# Side-chain substitutions in a minibinder against a carboxypeptidase regulatory-like domain

Exposed β-strands pose a mixed chemical problem: a binder must satisfy backbone hydrogen-bonding groups, cover small hydrophobic patches and accommodate the charges between them. The carboxypeptidase regulatory-like domain-containing protein from Planctomycetaceae presents such a site, with a markedly acidic stretch. All structures and outcomes here are computed with a structural model and, though plausible, remain untested by experiment.

Target sequence: MNSRLAVFTLFLTTSATLCGCGGEAPYTGDTRFPLTGKIVYRAEPISSGTLSLVPESGGLNPSGGTITNGEFRIPEEKGPNKGRYRVQVYWHKPTGKKIKDSDTGEEIDQVEQVIPPKYNDATELTVDITGDPEKDKLELTLQ

Starting binder sequence: MLLQKIKIEDKKEGMIYLIRVELNKEKNILRFTLYGRDKDKKEPFKIIQSIGFRYKEGPVTKERMKEGFEEFKAMVEDNYPSIDSKKLILNV

This is the structural model for those sequences.
Amino acid sequence: MNSRLAVFTLFLTTSATLCGCGGEAPYTGDTRFPLTGKIVYRAEPISSGTLSLVPESGGLNPSGGTITNGEFRIPEEKGPNKGRYRVQVYWHKPTGKKIKDSDTGEEIDQVEQVIPPKYNDATELTVDITGDPEKDKLELTLQ
Amino acid sequence: MLLQKIKIEDKKEGMIYLIRVELNKEKNILRFTLYGRDKDKKEPFKIIQSIGFRYKEGPVTKERMKEGFEEFKAMVEDNYPSIDSKKLILNV
Repeated sequence: MNSRLAVFTLFLTTSATLCGCGGEAPYTGDTRFPLTGKIVYRAEPISSGTLSLVPESGGLNPSGGTITNGEFRIPEEKGPNKGRYRVQVYWHKPTGKKIKDSDTGEEIDQVEQVIPPKYNDATELTVDITGDPEKDKLELTLQ
Repeated sequence: MLLQKIKIEDKKEGMIYLIRVELNKEKNILRFTLYGRDKDKKEPFKIIQSIGFRYKEGPVTKERMKEGFEEFKAMVEDNYPSIDSKKLILNV
């Protein structure tokens, strides 16, 4: 059983039958916080990549940003809520080749994903956002 | 395997966005990728953001695809509010 899916499903489904409660849902994400950080892979700053913050449970806003020269900055208005997130790190290294979509003719730079899946699609990384921007800094040294 | 592709023109920002929904059956990974480019430049699309999901047991069902897409859609709506959200529809 995928624990991420089970947690999301349980949080999202429990509110449907209680129509008329009238209270504010704590997971609707009314407060967002900035997040900054630094990410290196095998001692190299990730020159060009992306960071995704995927809520571990329902009711939180997903977040993310671009990694440039090993650094990222997510401003408050696009930042995560207080809570626990799975962290996905991608390093998009251009191969020098292009992929052409046969349906539309659109070109996309072919990239190589050099970060192992345990740090992105199958991430084992998490972060707890406390709501204190001075303490909420994400510094990752990936091997 | 490409499950779906969505192309969105954003006239307010002068951008064209491409969304790709991809399934890797061998690794049981579902991935949503947002690409963008300047509308007026002849440059390839570049990746803006990706969200991925790996499932350890069972197939990537239609329900799992819809749940993952809602997560991706929320991110897109929050970060790119000028995108017409009516075009963010998963057809599976």

The 92-residue minibinder meets the target mainly through its fourth strand, with further contacts from its other strands and first helix. Each design is made from the running best and compared with it. Target residues are identified as such; all others belong to the binder.

## Ile48 to Val

Ile48, in strand 4, only grazes target Thr50 and Thr66. Computationally, the binder carrying Val48 binds comparably to the starting design, which remains the running best. Valine makes the same marginal contacts, suggesting that the extra methyl group of isoleucine contributes little.

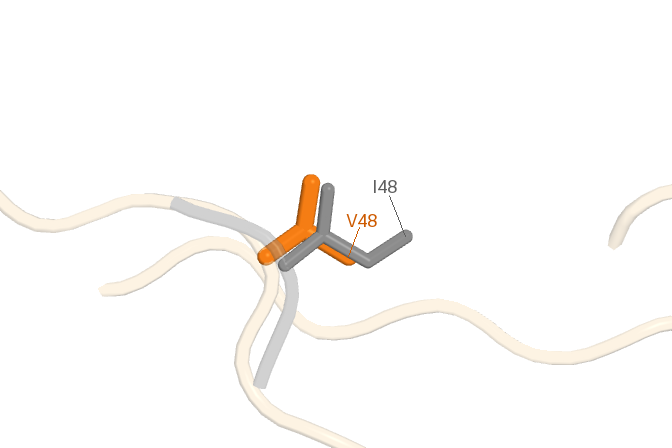
Ile48 to Val, with the old side chain gray and the new one orange; target residues, blue in close-ups, are too distant to be drawn here. Throughout, dashed lines are the polar contacts of just the one model drawn; the discussion ignores those that don't recur across predictions.

## Tyr55 to Phe

Tyr55, in strand 4, has no persistent contact with the target. Replacing it with phenylalanine makes predicted binding no different, and the substitution is not kept. Phe55 also lacks a steady partner, so the hydroxyl appears dispensable.

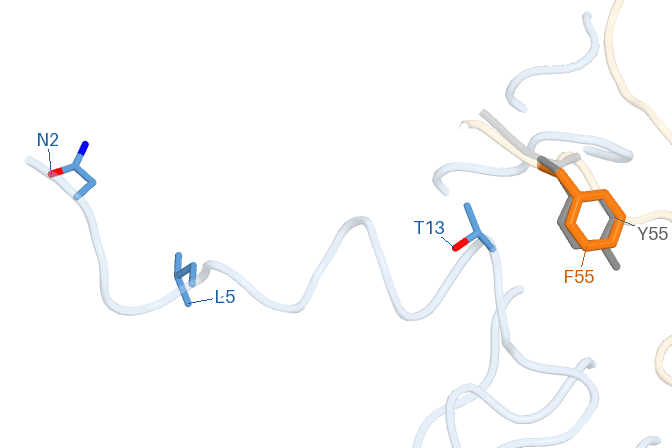
Tyr55 to Phe, with target Asn2, Leu5 and Thr13.

## Arg54 to Val

Arg54, in strand 4, forms a main-chain hydrogen bond with target Asp121 and rests against target Ala122. With valine here, the binder is predicted to grip the target worse, so arginine stays. Val54 keeps the packing but loses the hydrogen bond. A short, branched, nonpolar residue may suit this acidic loop poorly; the lost bond need not be the cause.

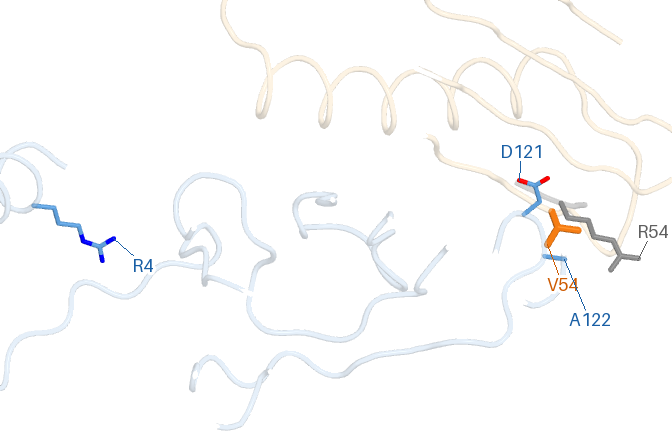
Arg54 to Val, with target Arg4, Asp121 and Ala122.

## Gln49 to Gly and Arg54 to Gln

In strand 4, Gln49 hydrogen-bonds to target Ser52 and the backbone of target Leu51 and lies against target Gly64, while Arg54 meets target Asp121 and Ala122. In the double variant, modelled recognition is poorer than in the running best, and neither substitution is kept. Gln54 preserves the contacts of arginine and Arg31 gains one with target Tyr90, but Gly49 merely brushes target Thr50. Lost contacts and greater flexibility at position 49 are plausible causes, although the design does not isolate them.

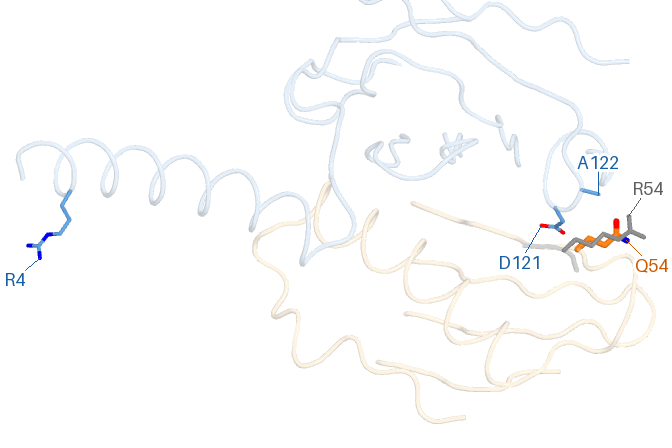
Arg54 to Gln, with target Arg4, Asp121 and Ala122.

## Lys7 to Tyr

Lys7, in strand 1, forms a salt bridge with target Glu106. Computationally, the binder carrying Tyr7 binds comparably to the running best, which stands. Tyr7 hydrogen-bonds to target Asp103, which also gains a salt bridge from Arg20, and Phe45 reaches target Thr104. Meanwhile, Lys5 releases target Asp101 and Tyr35 leaves target Ile108. The gains and losses seem to cancel.

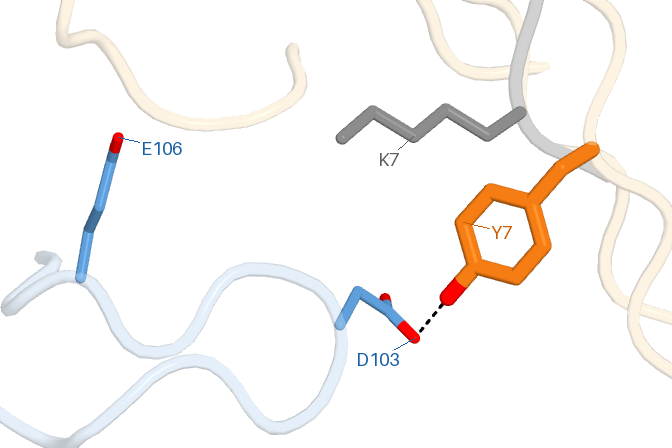
Lys7 to Tyr, with target Asp103 and Glu106.

## Arg31 to Gly and Ile51 to His

Arg31, in strand 3, forms an ion pair with target Asp121, and Ile51, in strand 4, sits against target Val54. Together the substitutions leave predicted binding essentially unchanged, and neither is adopted. Gly31 has no lasting contact, whereas His51 still meets target Val54 and adds a hydrogen bond to target Gln88. That bond may offset the lost ion pair, or both may be worth little.

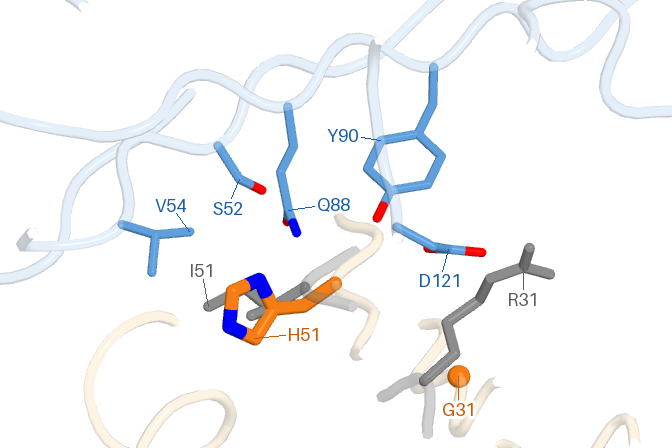
Ile51 to His and Arg31 to Gly, with target Val54, Gln88 and Asp121 among the residues drawn.

## Ile51 to Phe and Gly52 to Asp

Ile51 contacts target Val54, and its strand 4 neighbour Gly52 hydrogen-bonds through its backbone to target Gln88. With both replaced, the binder is predicted to grip the target far worse, and the design is set aside. No reliable bound arrangement emerges, so contacts cannot explain the result. Aspartate may crowd a place that accommodates only glycine, but the bulk of phenylalanine could also contribute.

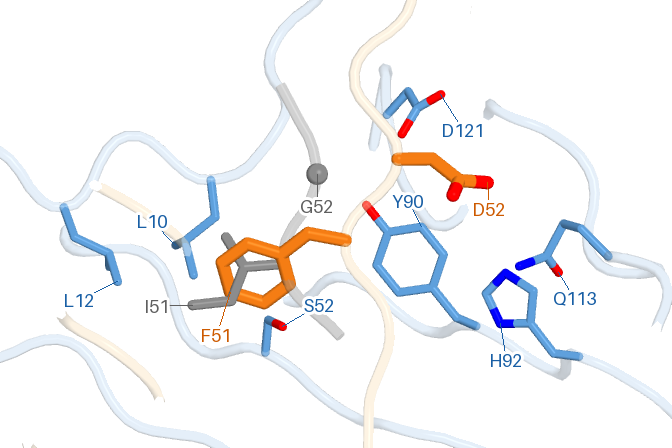
Gly52 to Asp and Ile51 to Phe, with target residues including Ser52, Tyr90 and His92.

## Phe45 to Leu

Phe45, at the start of strand 4, lies against target Glu106 and pairs with the backbone of target Glu107. In the Leu45 variant, predicted recognition is greatly improved, and this design becomes the running best. Leucine keeps both interactions and adds packing against target Ile108. Arg20 also reaches that residue and Lys7 engages target Thr104, although Gln49 loses its bond to target Leu51 and Ala74 leaves target Pro62. The shape of leucine probably fits this strand pairing better than a broad, rigid ring does.

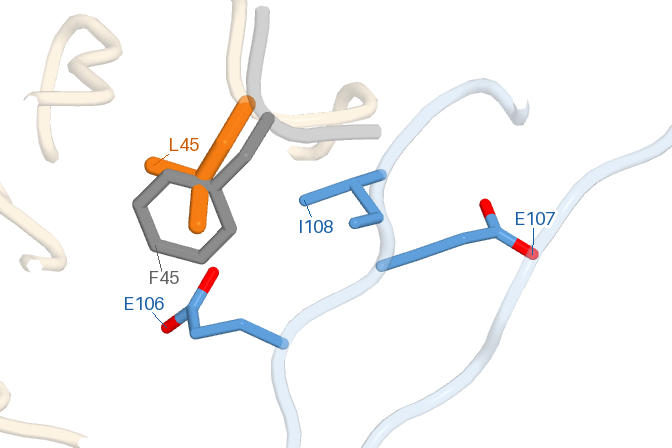
Phe45 to Leu, with target Glu106, Glu107 and Ile108.

## Ile51 to Glu and Glu71 to Leu

Ile51 now only skims target Ser52, Val54, Gln88 and Tyr90, and Glu71, in helix 1, is similarly loose against target Val54 and Pro62. Computationally, the binder carrying both substitutions binds favorably compared with the running best and replaces it. Glu51 remains marginal, while Leu71 settles against target Pro55 and Pro62. Ala74 and Met75 gain contacts with target Pro62 and Ser63, respectively, and Leu45 adds a backbone bond to target Asp109; a few contacts from strands 1 to 3 lapse. Better coverage of the nonpolar proline rings is a likely benefit, though neither substitution is tested alone.

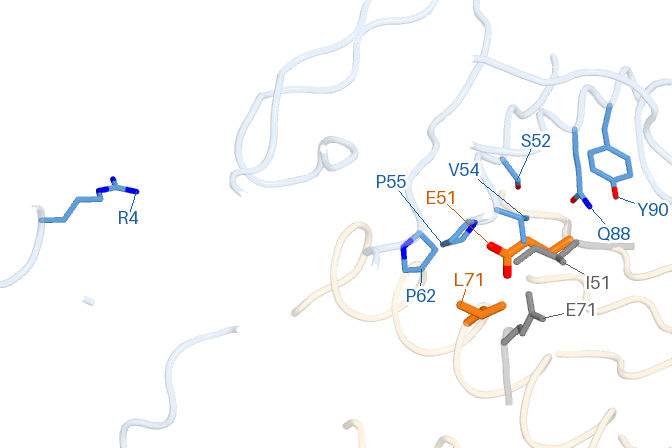
Glu71 to Leu and Ile51 to Glu, with target residues including Val54, Pro55, Pro62 and Gln88.

## Gly52 to His and Leu71 to Asn

The Gly52 backbone now hydrogen-bonds to target Gln88 and Tyr90, and Leu71 covers target Pro55 and Pro62. The two substitutions make predicted binding much weaker and are discarded. The binder cannot be placed with confidence, leaving no contacts to interpret. As with aspartate, a side chain at position 52 may obstruct close approach, and the short, polar asparagine may also cover the prolines poorly.

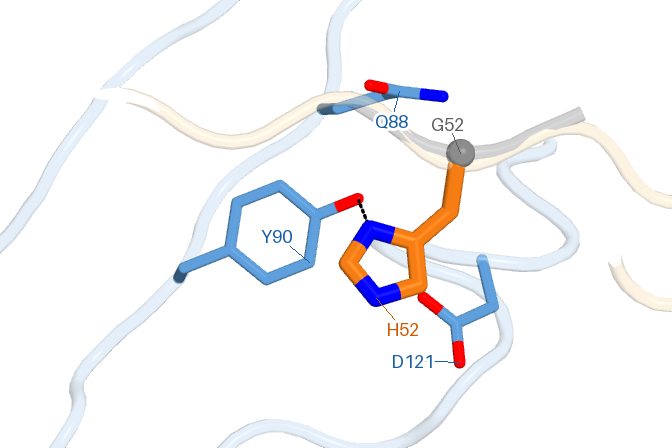
Gly52 to His, with target Gln88, Tyr90 and Asp121.

## Arg54 to Gln and Asn79 to Ser

Arg54 contacts target Asp121 and Ala122, while Asn79, in helix 1, scarcely reaches target Gly64 and Lys78. With both substitutions, the binder is expected to grip the target about the same, and the running best is unchanged. Gln54 retains the backbone bond and packing, Ser79 stays peripheral, and Ile47 picks up target Val111. A positive charge at position 54 thus seems unnecessary, which points to Gly49 as the likelier liability in the earlier Gln54 design.

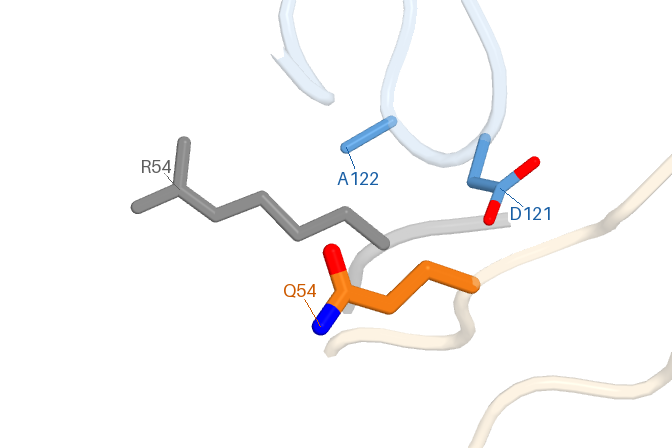
Arg54 to Gln, with target Asp121 and Ala122.

## Leu45 to Ile and Asp78 to Glu

Leu45 nestles against target Glu106 and Ile108 and pairs with the backbones of target Glu107 and Asp109. Asp78, in helix 1, forms a salt bridge with target Arg32. In the double variant, computed recognition is far poorer than in the running best, which is retained. Glu78 preserves the salt bridge, but Ile45 loses target Glu106 and Asp109, and Leu71 slips off target Pro62. Branching next to the backbone at position 45 may disturb strand pairing, although the longer acid could also displace the helix.

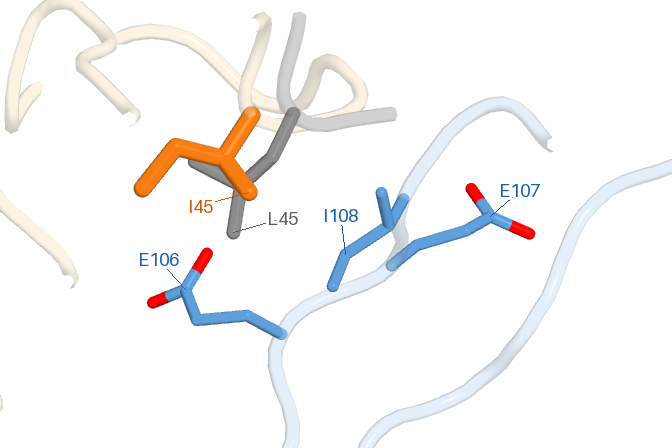
Leu45 to Ile, with target Glu106, Glu107 and Ile108.

## Ser50 to Gln and Glu51 to Met

In strand 4, Ser50 makes a backbone hydrogen bond to target Ser52 and touches target Tyr90, while Glu51 has only glancing contacts with target Ser52, Gln88 and Tyr90. The substitutions make predicted binding stronger, and both are carried forward. Gln50 keeps the interactions of serine and adds a hydrogen bond to target His92. Met51 lies against target Val54, although Met75 leaves target Pro62. Longer polar reach and renewed hydrophobic packing may both help; their shares cannot be separated.

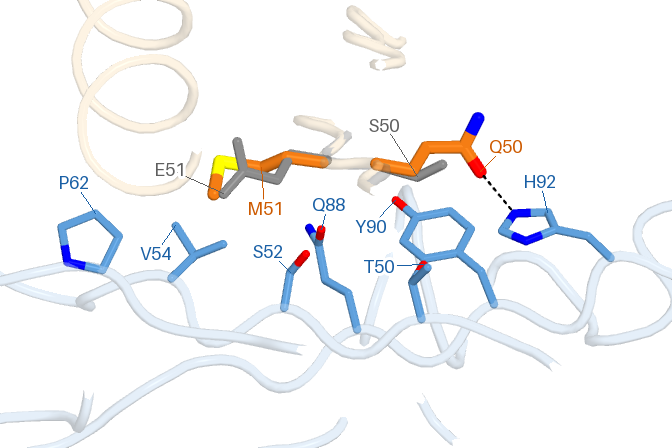
Ser50 to Gln and Glu51 to Met, with target residues including Ser52, Val54, Tyr90 and His92.

## Leu18 to Val and Tyr35 to Trp

Leu18, in strand 2, brushes target Thr104 and Ile108, and Tyr35, in strand 3, leans on the latter. Computationally, the binder carrying both substitutions binds comparably to the running best and is not taken further. Val18 remains marginal and Trp35 still meets target Ile108, while Lys5 and Lys7 lose some packing and Met75 gains target Gly64. The larger ring appears to offer no net advantage in this combination.

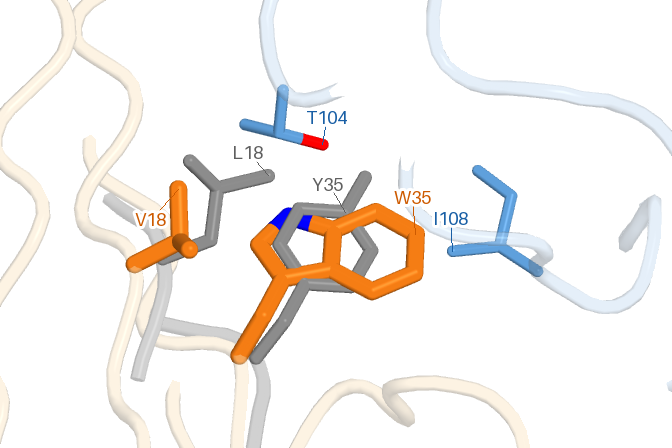
Tyr35 to Trp and Leu18 to Val, with target Thr104 and Ile108.

## Lys5 to Met and Arg54 to Lys

Lys5, in strand 1, lies along target Asp101 and Asp103 and forms salt bridges with both; Arg54 meets target Asp121 and Ala122. The substitutions make modelled binding no different and are not retained. Met5 contacts target Asp101 and Thr104, Lys54 reproduces the contacts of arginine, and Met75 gains target Gly64. Surface salt bridges compete with water, which may explain why packing can replace them.

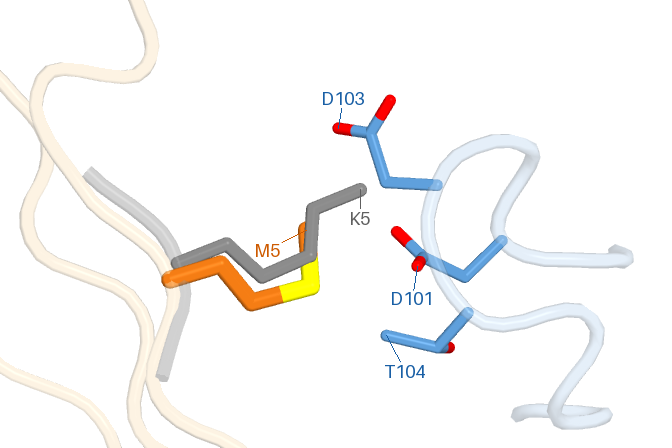
Lys5 to Met, with target Asp101, Asp103 and Thr104.

## Lys5 to Met and Lys46 to Arg

Lys5 pairs with the same two target aspartates, and Lys46, in strand 4, just reaches target Asp109. With both replaced, the binder is predicted to grip the target about equally well, so the running best stands. Met5 rests on target Asp101, Asp103 and Thr104, and Arg46 stays as peripheral as lysine. The charge at position 5 again appears dispensable.

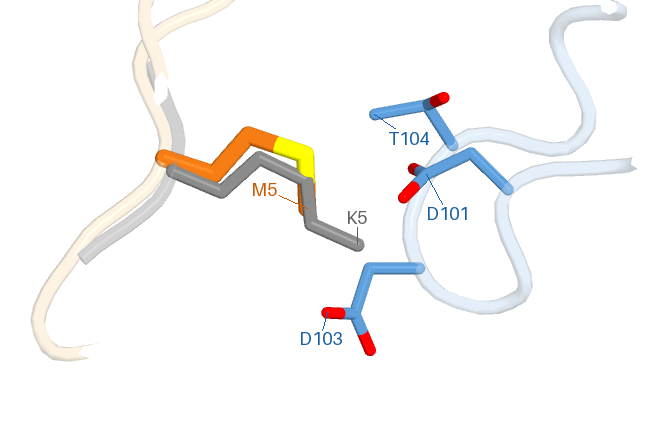
Lys5 to Met, shown beside target Asp101, Asp103 and Thr104.

## Arg54 to His

Arg54 shares a backbone hydrogen bond with target Asp121 and touches target Ala122. In the His54 variant, predicted recognition is about equal to that of the running best, and arginine is kept. Histidine retains the packing but loses the bond, just as valine does. Contacts therefore do not explain their different outcomes; side-chain shape, polarity or the intervening substitutions may be responsible.

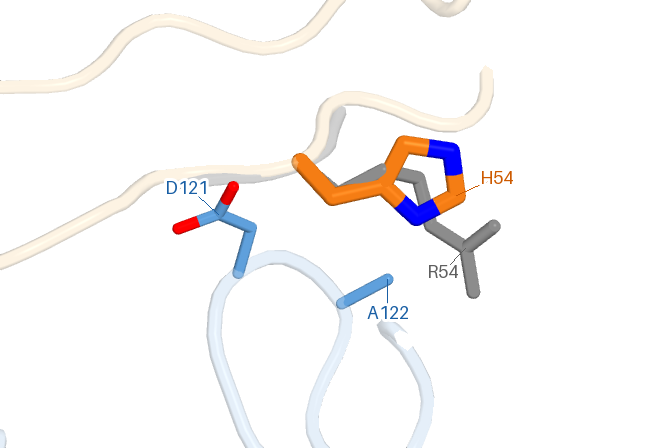
Arg54 to His, with target Asp121 and Ala122.

## Lys7 to Arg and Leu71 to Lys

Lys7 lies against target Thr104 and Glu106, forming a salt bridge with the latter, and Leu71 covers target Pro55 and Pro62. Computationally, the binder carrying both substitutions binds comparably to the running best, and neither is adopted. Arg7 maintains the contacts of lysine, while Lys71 rests against target Val54 and Pro62. Its methylene chain probably supplies enough nonpolar surface to stand in for leucine.

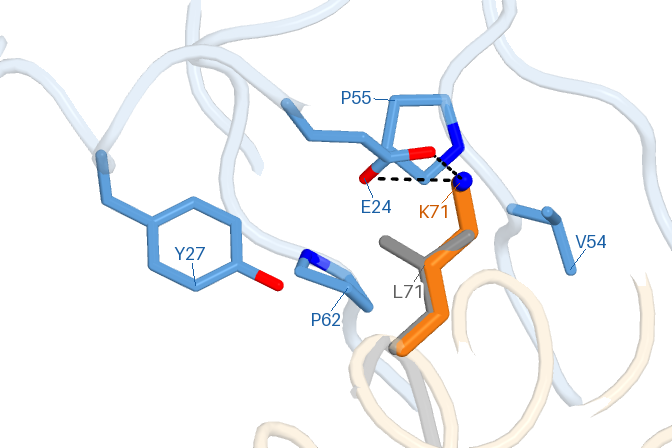
Leu71 to Lys, with target Glu24, Tyr27, Val54, Pro55 and Pro62.

## Phe45 to Leu, Ser50 to Gln, Ile51 to Met and Glu71 to Leu combined

The best design overall carries these four substitutions, with Met51 reached by way of glutamate. It is predicted to bind far better than the starting design, and its interface is modelled with confidence.

Final binder sequence: MLLQKIKIEDKKEGMIYLIRVELNKEKNILRFTLYGRDKDKKEPLKIIQQMGFRYKEGPVTKERMKEGFELFKAMVEDNYPSIDSKKLILNV

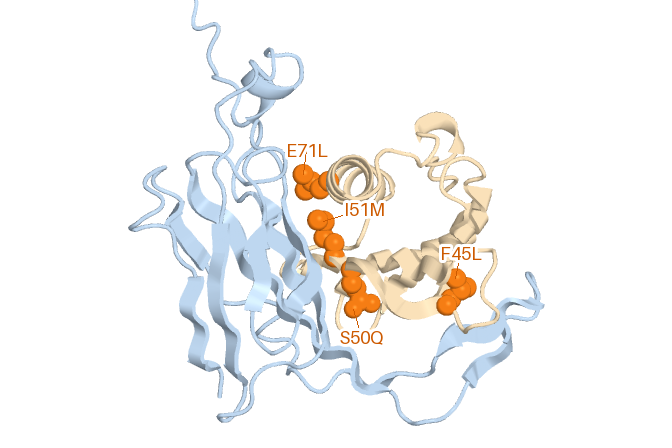
The whole final complex, with the target pale blue, the binder pale orange and side chains that differ from the start as orange spheres.

The predictions favor a binder whose fourth strand is anchored by backbone hydrogen bonds and closely fitting side chains. The clearest preference is for leucine over phenylalanine at position 45, against target Glu106 and Ile108. Paired substitutions support a long polar residue at 50 that reaches target His92, methionine at 51 against target Val54, and aliphatic surface at 71, from leucine or lysine, over target Pro62. They also favor keeping glycine at 52, whose backbone bonds to target Gln88 and Tyr90.

Despite the acidity of the site, individual positive charges at positions 5, 7, 31 and 54 appear replaceable, and position 54 accepts arginine, lysine, glutamine or histidine. The predictions disfavor valine at 54 and, less certainly because each comes with a second substitution, any departure from glycine tried at 52, glycine at 49, phenylalanine at 51 and asparagine at 71. Even the conservative combination of Ile45 and Glu78 carries a large predicted cost, suggesting that exact side-chain shape matters more to this target than simple charge matching.